Substitutions in an antibody Fv against a Lysobacter protein

The target was a carboxypeptidase regulatory-like domain-containing protein from Lysobacter, possibly just one domain of it.

Target sequence: MSSKRLAATLAVMLFGAVSLAQAQSSSGSITGTAVAGDVVNIQGAVTGFHRELKIEKDGKYSVRAVPTGSYIVTVTHADGTQTESAIEVRVGSSARVK

Starting Fv, numbered sequentially along each chain: VH: QVQLQESGPGLVKPSETLSLTCTVSGGSISNDDYSWGWIRQPPGKGLEWIGSIYYNGVPLYNPSLKSRVTISVDTSKNQFSLKMNSMTAADTAVYYCARLDINQPSPRSRFLTRHFGYWGQGTLVTVSS VL: QSALTQPPSVSGAPGQRVAISCTGSSANIGAGYGVHWYQQLPRTAPKLLIYGNNIRPSGVPDRFSGSQSGTSASLVITGLQPEDEADYFCQSYERSVLTSVFGTGTKVTVL

Predicted structure:
């Protein structure tokens, strides 16, 4: 079983690879781009799923084994400004954060 | 100026489904800076957020109501809607639609403002046999 | 869903100052999410009065002011006028449950 390739310098959010991503019949992934110093907060409405990524280098980030459902992604930049995106995670999909 | 108007029946029988529509004028519903909410107020009581929806169709729901609420959006009609199943007398309330302003940071806030800037006039829904 | 706590009522004579407290928790107001205030005149929809703790939208008189400290917020009305007799609600956000949270409401009576 091949793992999804993660850029090693993009984000460290308790890498799902620590416990190996378990393929769930009702899970997908969340992806986006960020710059160094960003904090990416991912909060599920129903699932209780929550992750916070501290971005150390510019580039792409990815979170695997995300339960299906609605999520709010809040990006806080180093200067304190924020953006919010609403996304839906579907089975086997990669939901992209603007 | 943005205006919101609720429409739908004012009387619903117990166990039936409430269906309300909010029509938005004076501005587009298709905007990342907003979401579109439903709030209710039982007579003489406080405000309860029911849920909100982004124009891309992602809904958020009050956890206490989620099992019987569906919110939807129709961007081509500039409308969003509420369905609430299994209505009871406790659901008698004025139902408001409102715009939630989310991507509008204040000069000194560390967090985005998430306030309801514009409200519809409200529609009374009575649940009675 | 948790609610923000407000006193049920406050009163004052015309020209006086009244203050309305809004008490939340570390998960909403205490986490730095802004506090917003709405005025609801009898038989009308709520209207935005203050947002982001202390910002007045255009058209709101400067006798209305807001503040936030710790897990609490306050709306102050100076120079109380008869038309200020209304219900007032605070509101904040609780990200851990992605919920807009309203206060219990305060009736302001002008004596």
């Amino acid at each position: 079983m091949s793992s999804k390739r993660l850029a090693a310098t993009l984000a460290v959010m308790l890498f799902g690879a620590v416990s190996l991503a378990q393929a769930q019949s009702s899970s997908g992934s969340i992806t986006g781009t960020a710059v160094a110093g960003d904090v990416v907060n991912i909060q599920g409405a129903v699932t209780g799923f929550h992750r916070e990524l501290k971005i150390e280098k510019d580039g792409k980030y990815s979170v695997r084994a995300v339960p299906t459902g609605s999520y709010i992604v809040t990006v806080t930049h180093a200067d304190g400004t924020q953006t919010e995106s609403a996304i839906e995670v579907r089975v086997g999909s990669s939901a992209r954060v603007k | 100026q943005v205006q919101l108007q609720e429409s739908g029946p004012g009387l619903v029988k117990p166990s039936e489904t409430l269906s309300l529509t909010c029509t938005v004028s004076g501005g587009s519903i298709s905007n990342d800076d907003y979401s579109w909410g439903w709030i209710r107020q039982p007579p003489g009581k406080g405000l309860e957020w029911i849920g909100s929806i982004y124009y891309n169709g992602v809904p958020l729901y009050n956890p206490s109501l989620k099992s019987r609420v569906t919110i939807s959006v129709d961007t081509s009609k500039n409308q969003f809607s509420l369905k609430m199943n299994s209505m009871t007398a406790a659901d008698t309330a004025v139902y408001y639609c409102a715009r939630l302003d989310i991507n509008q940071p204040s000069p000194r806030s560390r967090f985005l403002t998430r306030h309801f800037g514009y409200w519809g006039q409200g529609t009374l829904v009575t649940v009675s046999s | 869903q948790s609610a923000l706590t407000q006193p049920p009522s406050v009163s004052g004579a015309p020209g006086q100052r009244v203050a309305i407290s809004c008490t939340g928790s570390s998960a909403n107001i205490g986490a730095g999410y802004g506090v917003h205030w709405y005025q609801q005149l009898p038989r009308t929809a709520p209207k935005l009065l203050i947002y982001g703790n202390n910002i007045r939208p255009s058209g709101v008189p400067d006798r209305f002011s807001g503040s936030q400290s710790g897990t609490s917020a306050s709306l102050v009305i100076t120079g109380l006028q008869p038309e200020d007799e209304a219900d007032y609600f605070c509101q904040s956000y609780e990200r851990s449950v992605l919920t807009s949270v309203f206060g219990t409401g305060t009736k302001v009576t002008v004596l």

All structures and binding effects described here were predicted by a model, and none was measured.

1. The first variant was heavy L112Q with light L98F. Heavy Leu112, in CDR-H3, lay against target Gln82, Thr83 and Glu84, and light Leu98, in CDR-L3, against target Gln43, Ala45 and Ile72. The pair was inferior by the score to the starting design, which remained the reference. The phenylalanine kept its predecessor's partners and light Arg95 gained hydrogen bonds to target Gln43 and Thr74, but the glutamine retained only Glu84. Lost packing may have contributed, though the two effects could not be separated.

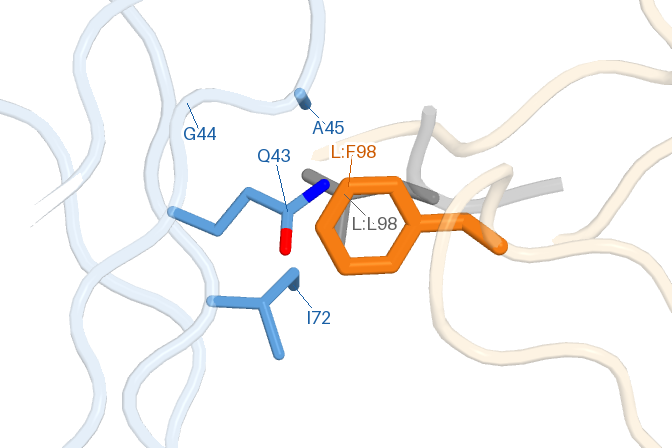
Light L98F beside target Gln43, Ala45 and Ile72, with the old side chain gray, the new one orange and the target blue. Dashes in these pictures mark polar contacts in a single prediction; the text goes by what most predictions agree on, which may be fewer bonds.

2. Light L98Q put an amide in place of the leucine touching target Gln43, Ala45 and Ile72. The model judged this variant less likely to bind. The glutamine hydrogen-bonded to the backbone of Gln43 and Ala45 and still met Ile72, but those bonds probably did not repay the cost of taking a polar group out of water.

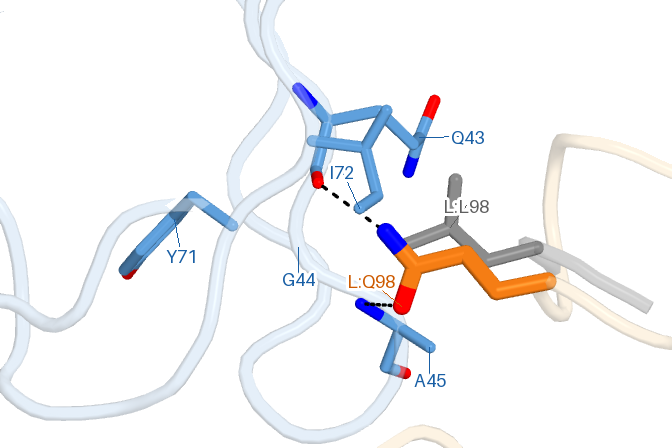
Light L98Q with target Gln43, Ala45 and Ile72.

3. Light L98Y placed a phenolic ring on the same patch. It was predicted to be severely damaging. The tyrosine kept the packing partners and bonded to the backbone of target Gln43, while light Arg95 reached target Thr74. These contacts did not explain the drop, although with the glutamine result they suggested a preference for a compact, apolar side chain.

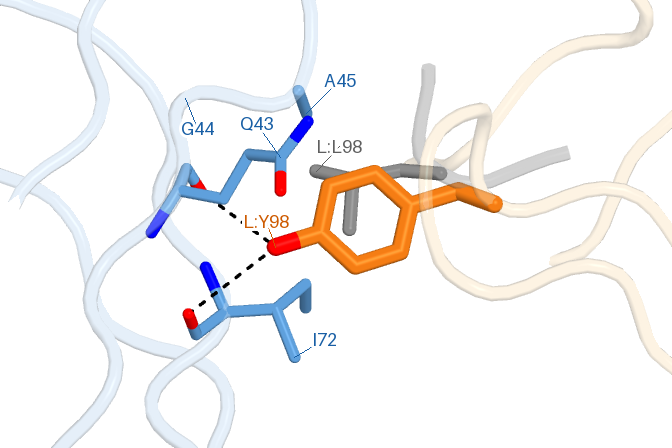
Light L98Y with target Gln43, Ala45 and Ile72.

4. Heavy R114Y replaced the CDR-H3 arginine that formed a salt bridge with target Glu84. The predicted effect was strongly deleterious, and the model could no longer place the Fv reliably. Tyrosine cannot supply a countercharge, so that ion pair was probably an anchor.

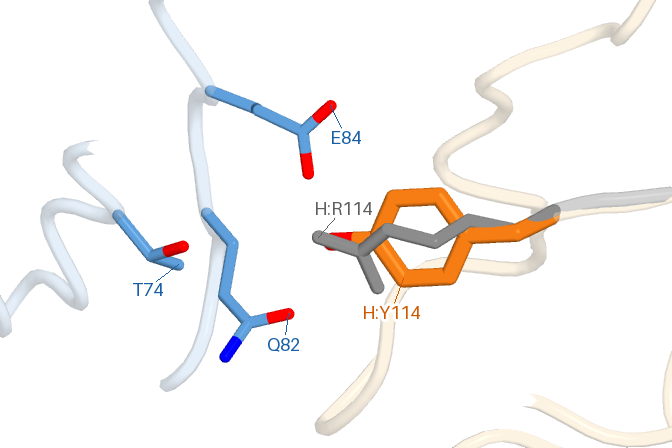
Heavy R114Y overlaid on the reference pose, near target Thr74, Gln82 and Glu84.

5. Heavy L60R and light L98I altered two leucines that both rested on target Ile72. By the score, the variant was far inferior, and its binding mode was uncertain. A charge beside that apolar side chain could have been responsible, as could the different branching of isoleucine.

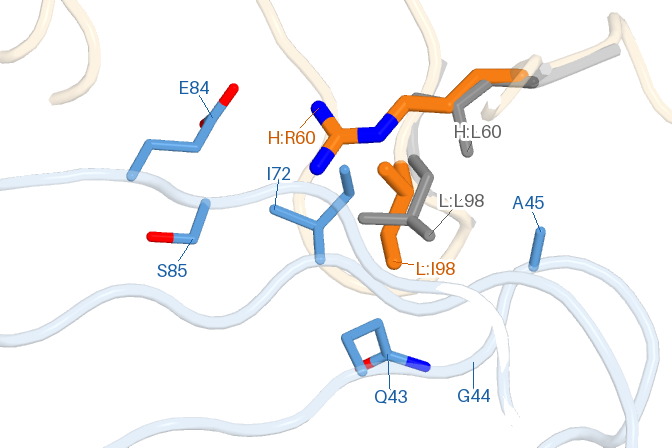
Light L98I and heavy L60R overlaid on the reference pose, near target Gln43, Ala45, Ile72 and Glu84.

6. Heavy F111K exchanged a CDR-H3 ring that leaned on target Gln82 for a flexible, charged chain. This was predicted to be beneficial, and the variant became the reference. The lysine only grazed target Gly80 and Gln82, so direct contacts did not account for the gain. Lysine may simply have suited a polar edge of the interface better.

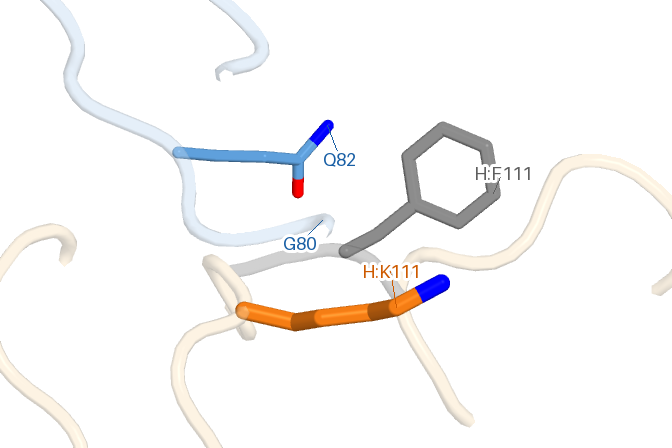
Heavy F111K beside target Gly80 and Gln82.

7. Light V97L enlarged a CDR-L3 residue that had no persistent contact with the target. The prediction was neutral, and the reference stood. Leucine also stayed clear, which probably explained the indifference.

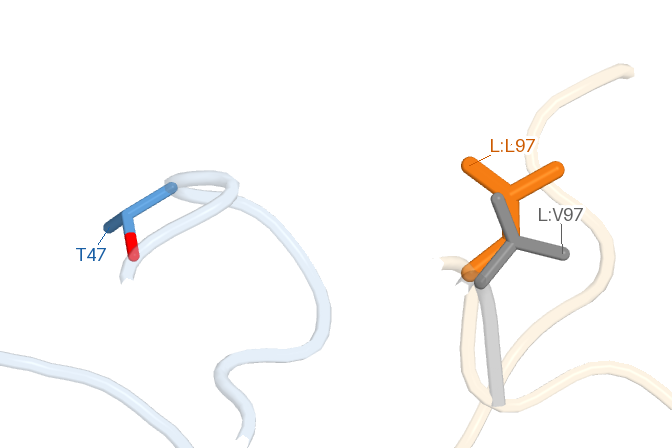
Light V97L and target Thr47.

8. Light R95K shortened a basic CDR-L3 side chain lying against target Asn41. It was predicted to be tolerated, without advantage, and was not kept. The lysine hydrogen-bonded to target Thr74 instead, apparently trading one modest contact for another.

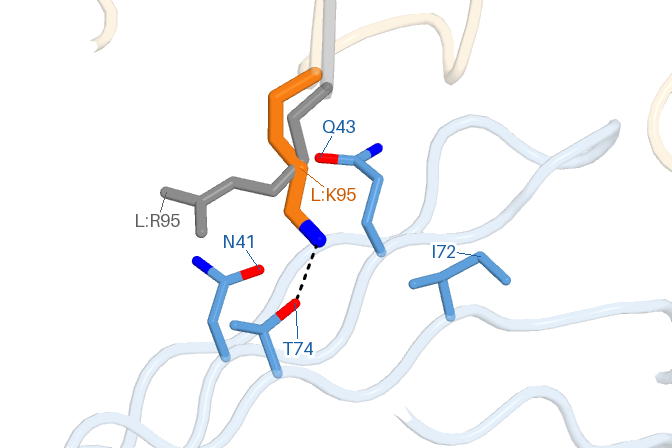
Light R95K among target Asn41, Gln43, Ile72 and Thr74.

9. Heavy Y54R/N56E/R110G came with light L98I. In CDR-H2, Tyr54 packed against target Ile72 and Ala86 and hydrogen-bonded to Glu84, while Asn56 bonded to the Ala86 backbone. Heavy Arg110 touched target Thr81 and paired backbone to backbone with Gln82, and light Leu98 covered target Gln43 to Ala45 and Ile72. This variant was much less likely to bind, by the model, which found no dependable pose. With so much of the interface disturbed, no single substitution could be blamed.

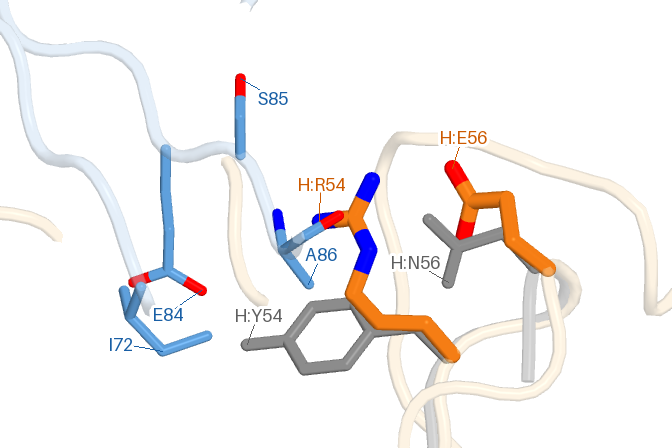
Heavy Y54R/N56E overlaid on the reference pose, near target Ile72, Glu84 and Ala86.

10. Heavy I102G/L112T trimmed two CDR-H3 side chains. Both touched target Glu84, and Leu112 also met Thr74 and Gln82, bonding to the latter through its backbone. The model predicted a deleterious effect. The glycine lost contact, the threonine engaged only Gln82, and heavy Val58 left target Ser70. Heavy Gln104 gained a bond to the Glu84 backbone and heavy Pro105 reached target Thr81 and Gln82, but this seemingly did not replace the apolar cover around Glu84.

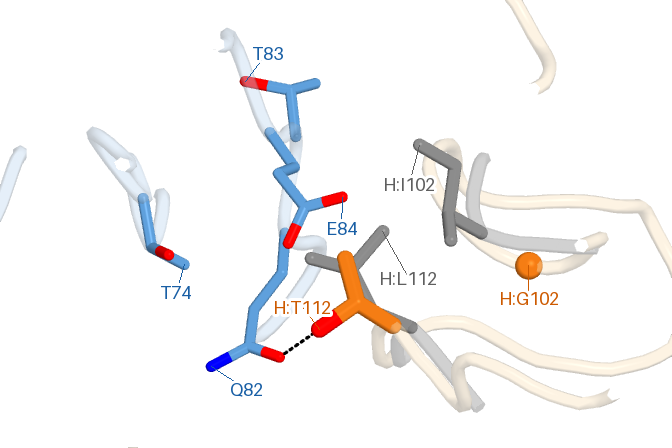
Heavy I102G/L112T with target Thr74, Gln82 and Glu84.

11. Heavy R114K, at the salt bridge to target Glu84, was paired with light P57A, at a CDR-L2 position that did not engage the target. The combination was superior by the score and became the reference. The lysine kept the salt bridge and also packed against Glu84, while the alanine made no lasting contact. Light Arg95 gained hydrogen bonds to target Asn41 and the Ile72 backbone, and heavy Val58 left target Ser70. Set beside the tyrosine variant, this supported a need for positive charge at heavy 114, though neither substitution could be credited alone.

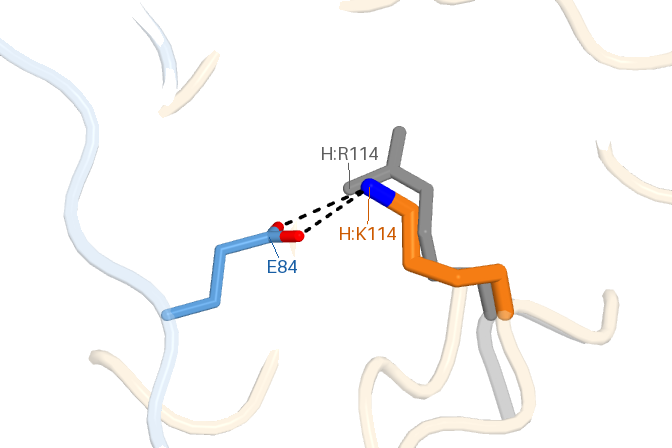
Heavy R114K and target Glu84.

12. Light R95H replaced the arginine that now hydrogen-bonded to target Asn41, Thr74 and the Ile72 backbone. Predicted binding was essentially unchanged, so the arginine stayed. Histidine kept a bond to Asn41 and lay against target Gln43 and Ile72. Heavy Pro59 gained a backbone bond to target Ser70, and light Leu98 touched target Gly44. As with lysine, the position seemed to accept different polar contacts equally well.

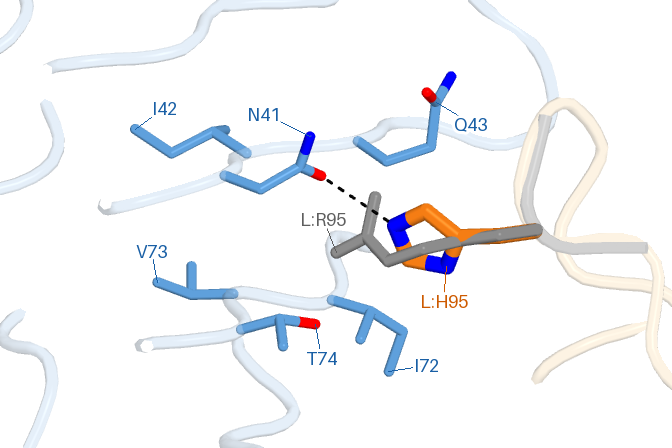
Light R95H among target Asn41, Gln43, Ile72 and Thr74.

13. Heavy V58R/L60K/N103G was combined with light L98F. Heavy Val58 sat on target Ala86 and Ile87, heavy Leu60 on Ile72, and heavy Asn103 only brushed Gln82, while light Leu98 held its usual patch. The set was predicted to be highly damaging and gave no trustworthy pose. Placing charges against apolar target residues was a plausible cause, though it was not isolated.

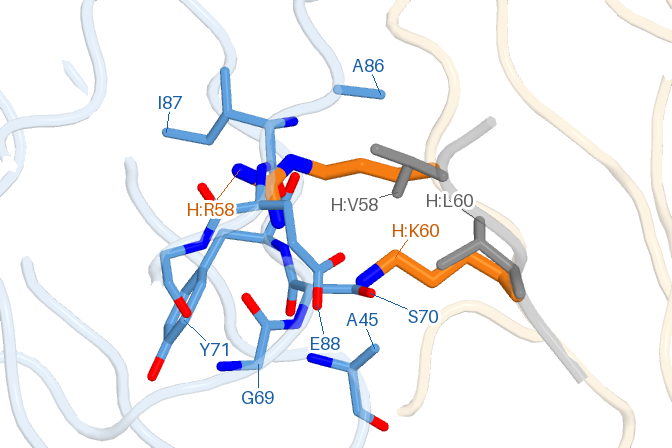
Heavy V58R/L60K overlaid on the reference pose, near target Ser70, Ala86 and Ile87.

14. Heavy N56D and light L98G changed the asparagine bonded to the target Ala86 backbone and the leucine on target Gln43, Ala45 and Ile72. The model made binding far less likely and could not settle on an orientation. Aspartate lacks the amide's hydrogen-bond donor and glycine has no side chain to pack, so either loss may have mattered.

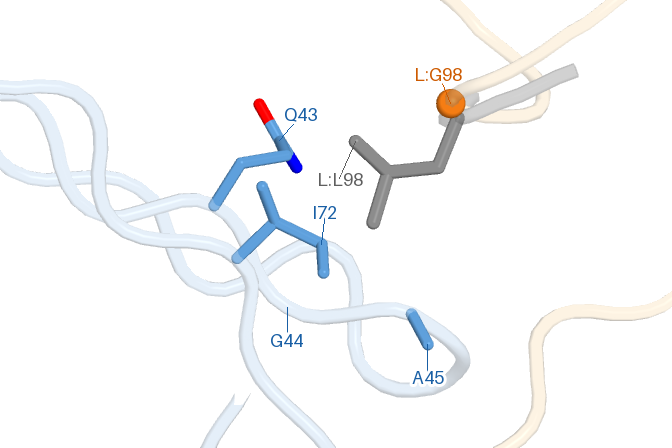
Light L98G overlaid on the reference pose, near target Gln43, Ala45 and Ile72.

15. Heavy Y55D/P59A accompanied light A31S/R95H. Heavy Tyr55 and light Ala31 had no regular target partners, heavy Pro59 skimmed target Ser70, and light Arg95 bonded to target Asn41, Ile72 and Thr74. Together they were predicted to be advantageous, and all were carried into the reference. Only the histidine engaged the target, bonding to Asn41 and resting on Gln43. Since R95H alone had been neutral, the gain probably involved the other substitutions, in a way the contacts did not reveal.

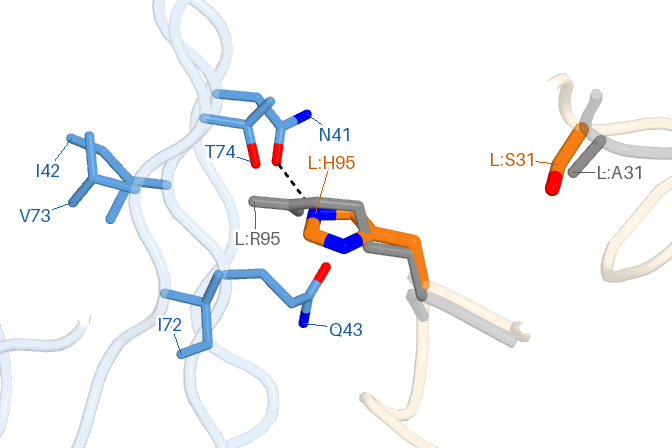
Light A31S/R95H with target Asn41, Gln43, Ile72 and Thr74.

16. Heavy N103H/L112Y introduced two rings into CDR-H3. Asn103 was by now clear of the target, whereas Leu112 lay against target Thr74, Gln82 and Glu84 and kept its backbone bond to Gln82. The variant scored as inferior to the reference. Neither new residue held a contact, and heavy Arg110 lost its hold on target Thr81 and Gln82, although light Leu98 gained target Gly44. The bulkier tyrosine may have displaced the loop, but it was not tested alone.

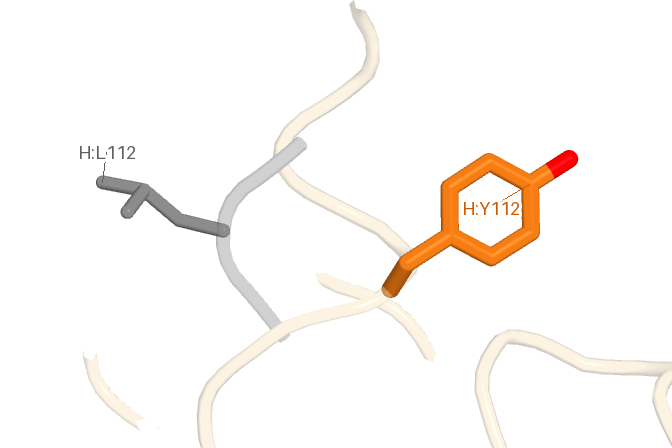
Heavy L112Y, with the previous Fv overlaid on the new pose and no target residue near enough to draw.

The best design was variant 15, carrying heavy Y55D/P59A/F111K/R114K and light A31S/P57A/R95H. It was far superior to the start by the score, and its interface was predicted with confidence.

Final sequence: VH: QVQLQESGPGLVKPSETLSLTCTVSGGSISNDDYSWGWIRQPPGKGLEWIGSIYDNGVALYNPSLKSRVTISVDTSKNQFSLKMNSMTAADTAVYYCARLDINQPSPRSRKLTKHFGYWGQGTLVTVSS VL: QSALTQPPSVSGAPGQRVAISCTGSSANIGSGYGVHWYQQLPRTAPKLLIYGNNIRASGVPDRFSGSQSGTSASLVITGLQPEDEADYFCQSYEHSVLTSVFGTGTKVTVL

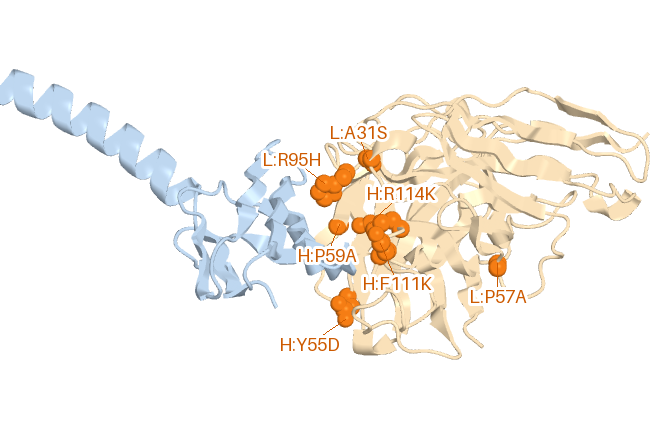
The final complex, with the target pale blue, the Fv pale orange and the side chains that differ from the start as orange spheres.

The predictions favored a binder that gripped the target's strands around Ile72 and Glu84. Target Glu84 called for a positive side chain at heavy 114, supported by a hydrogen bond from heavy Tyr54 and packing from heavy Ile102 and Leu112. Target Ile72, Ala86 and Ile87 suited the largely apolar cover of heavy Tyr54, Val58 and Leu60, with leucine at light 98 extending it to Gln43 and Ala45. Hydrogen bonds from heavy Asn56 to target Ala86, heavy Arg110 and Leu112 to Gln82, and light Ser96 to Gln43 completed the site. At the margins, lysine was preferred to phenylalanine at heavy 111, and light 95 accepted arginine, lysine or histidine.

The model argued most directly against tyrosine at heavy 114 and against glutamine or tyrosine at light 98, even when these added hydrogen bonds. Charges on the apolar CDR-H2 face, acidic residues at heavy 56 and replacements of heavy Leu112 also looked unfavorable, though each was seen only alongside other substitutions.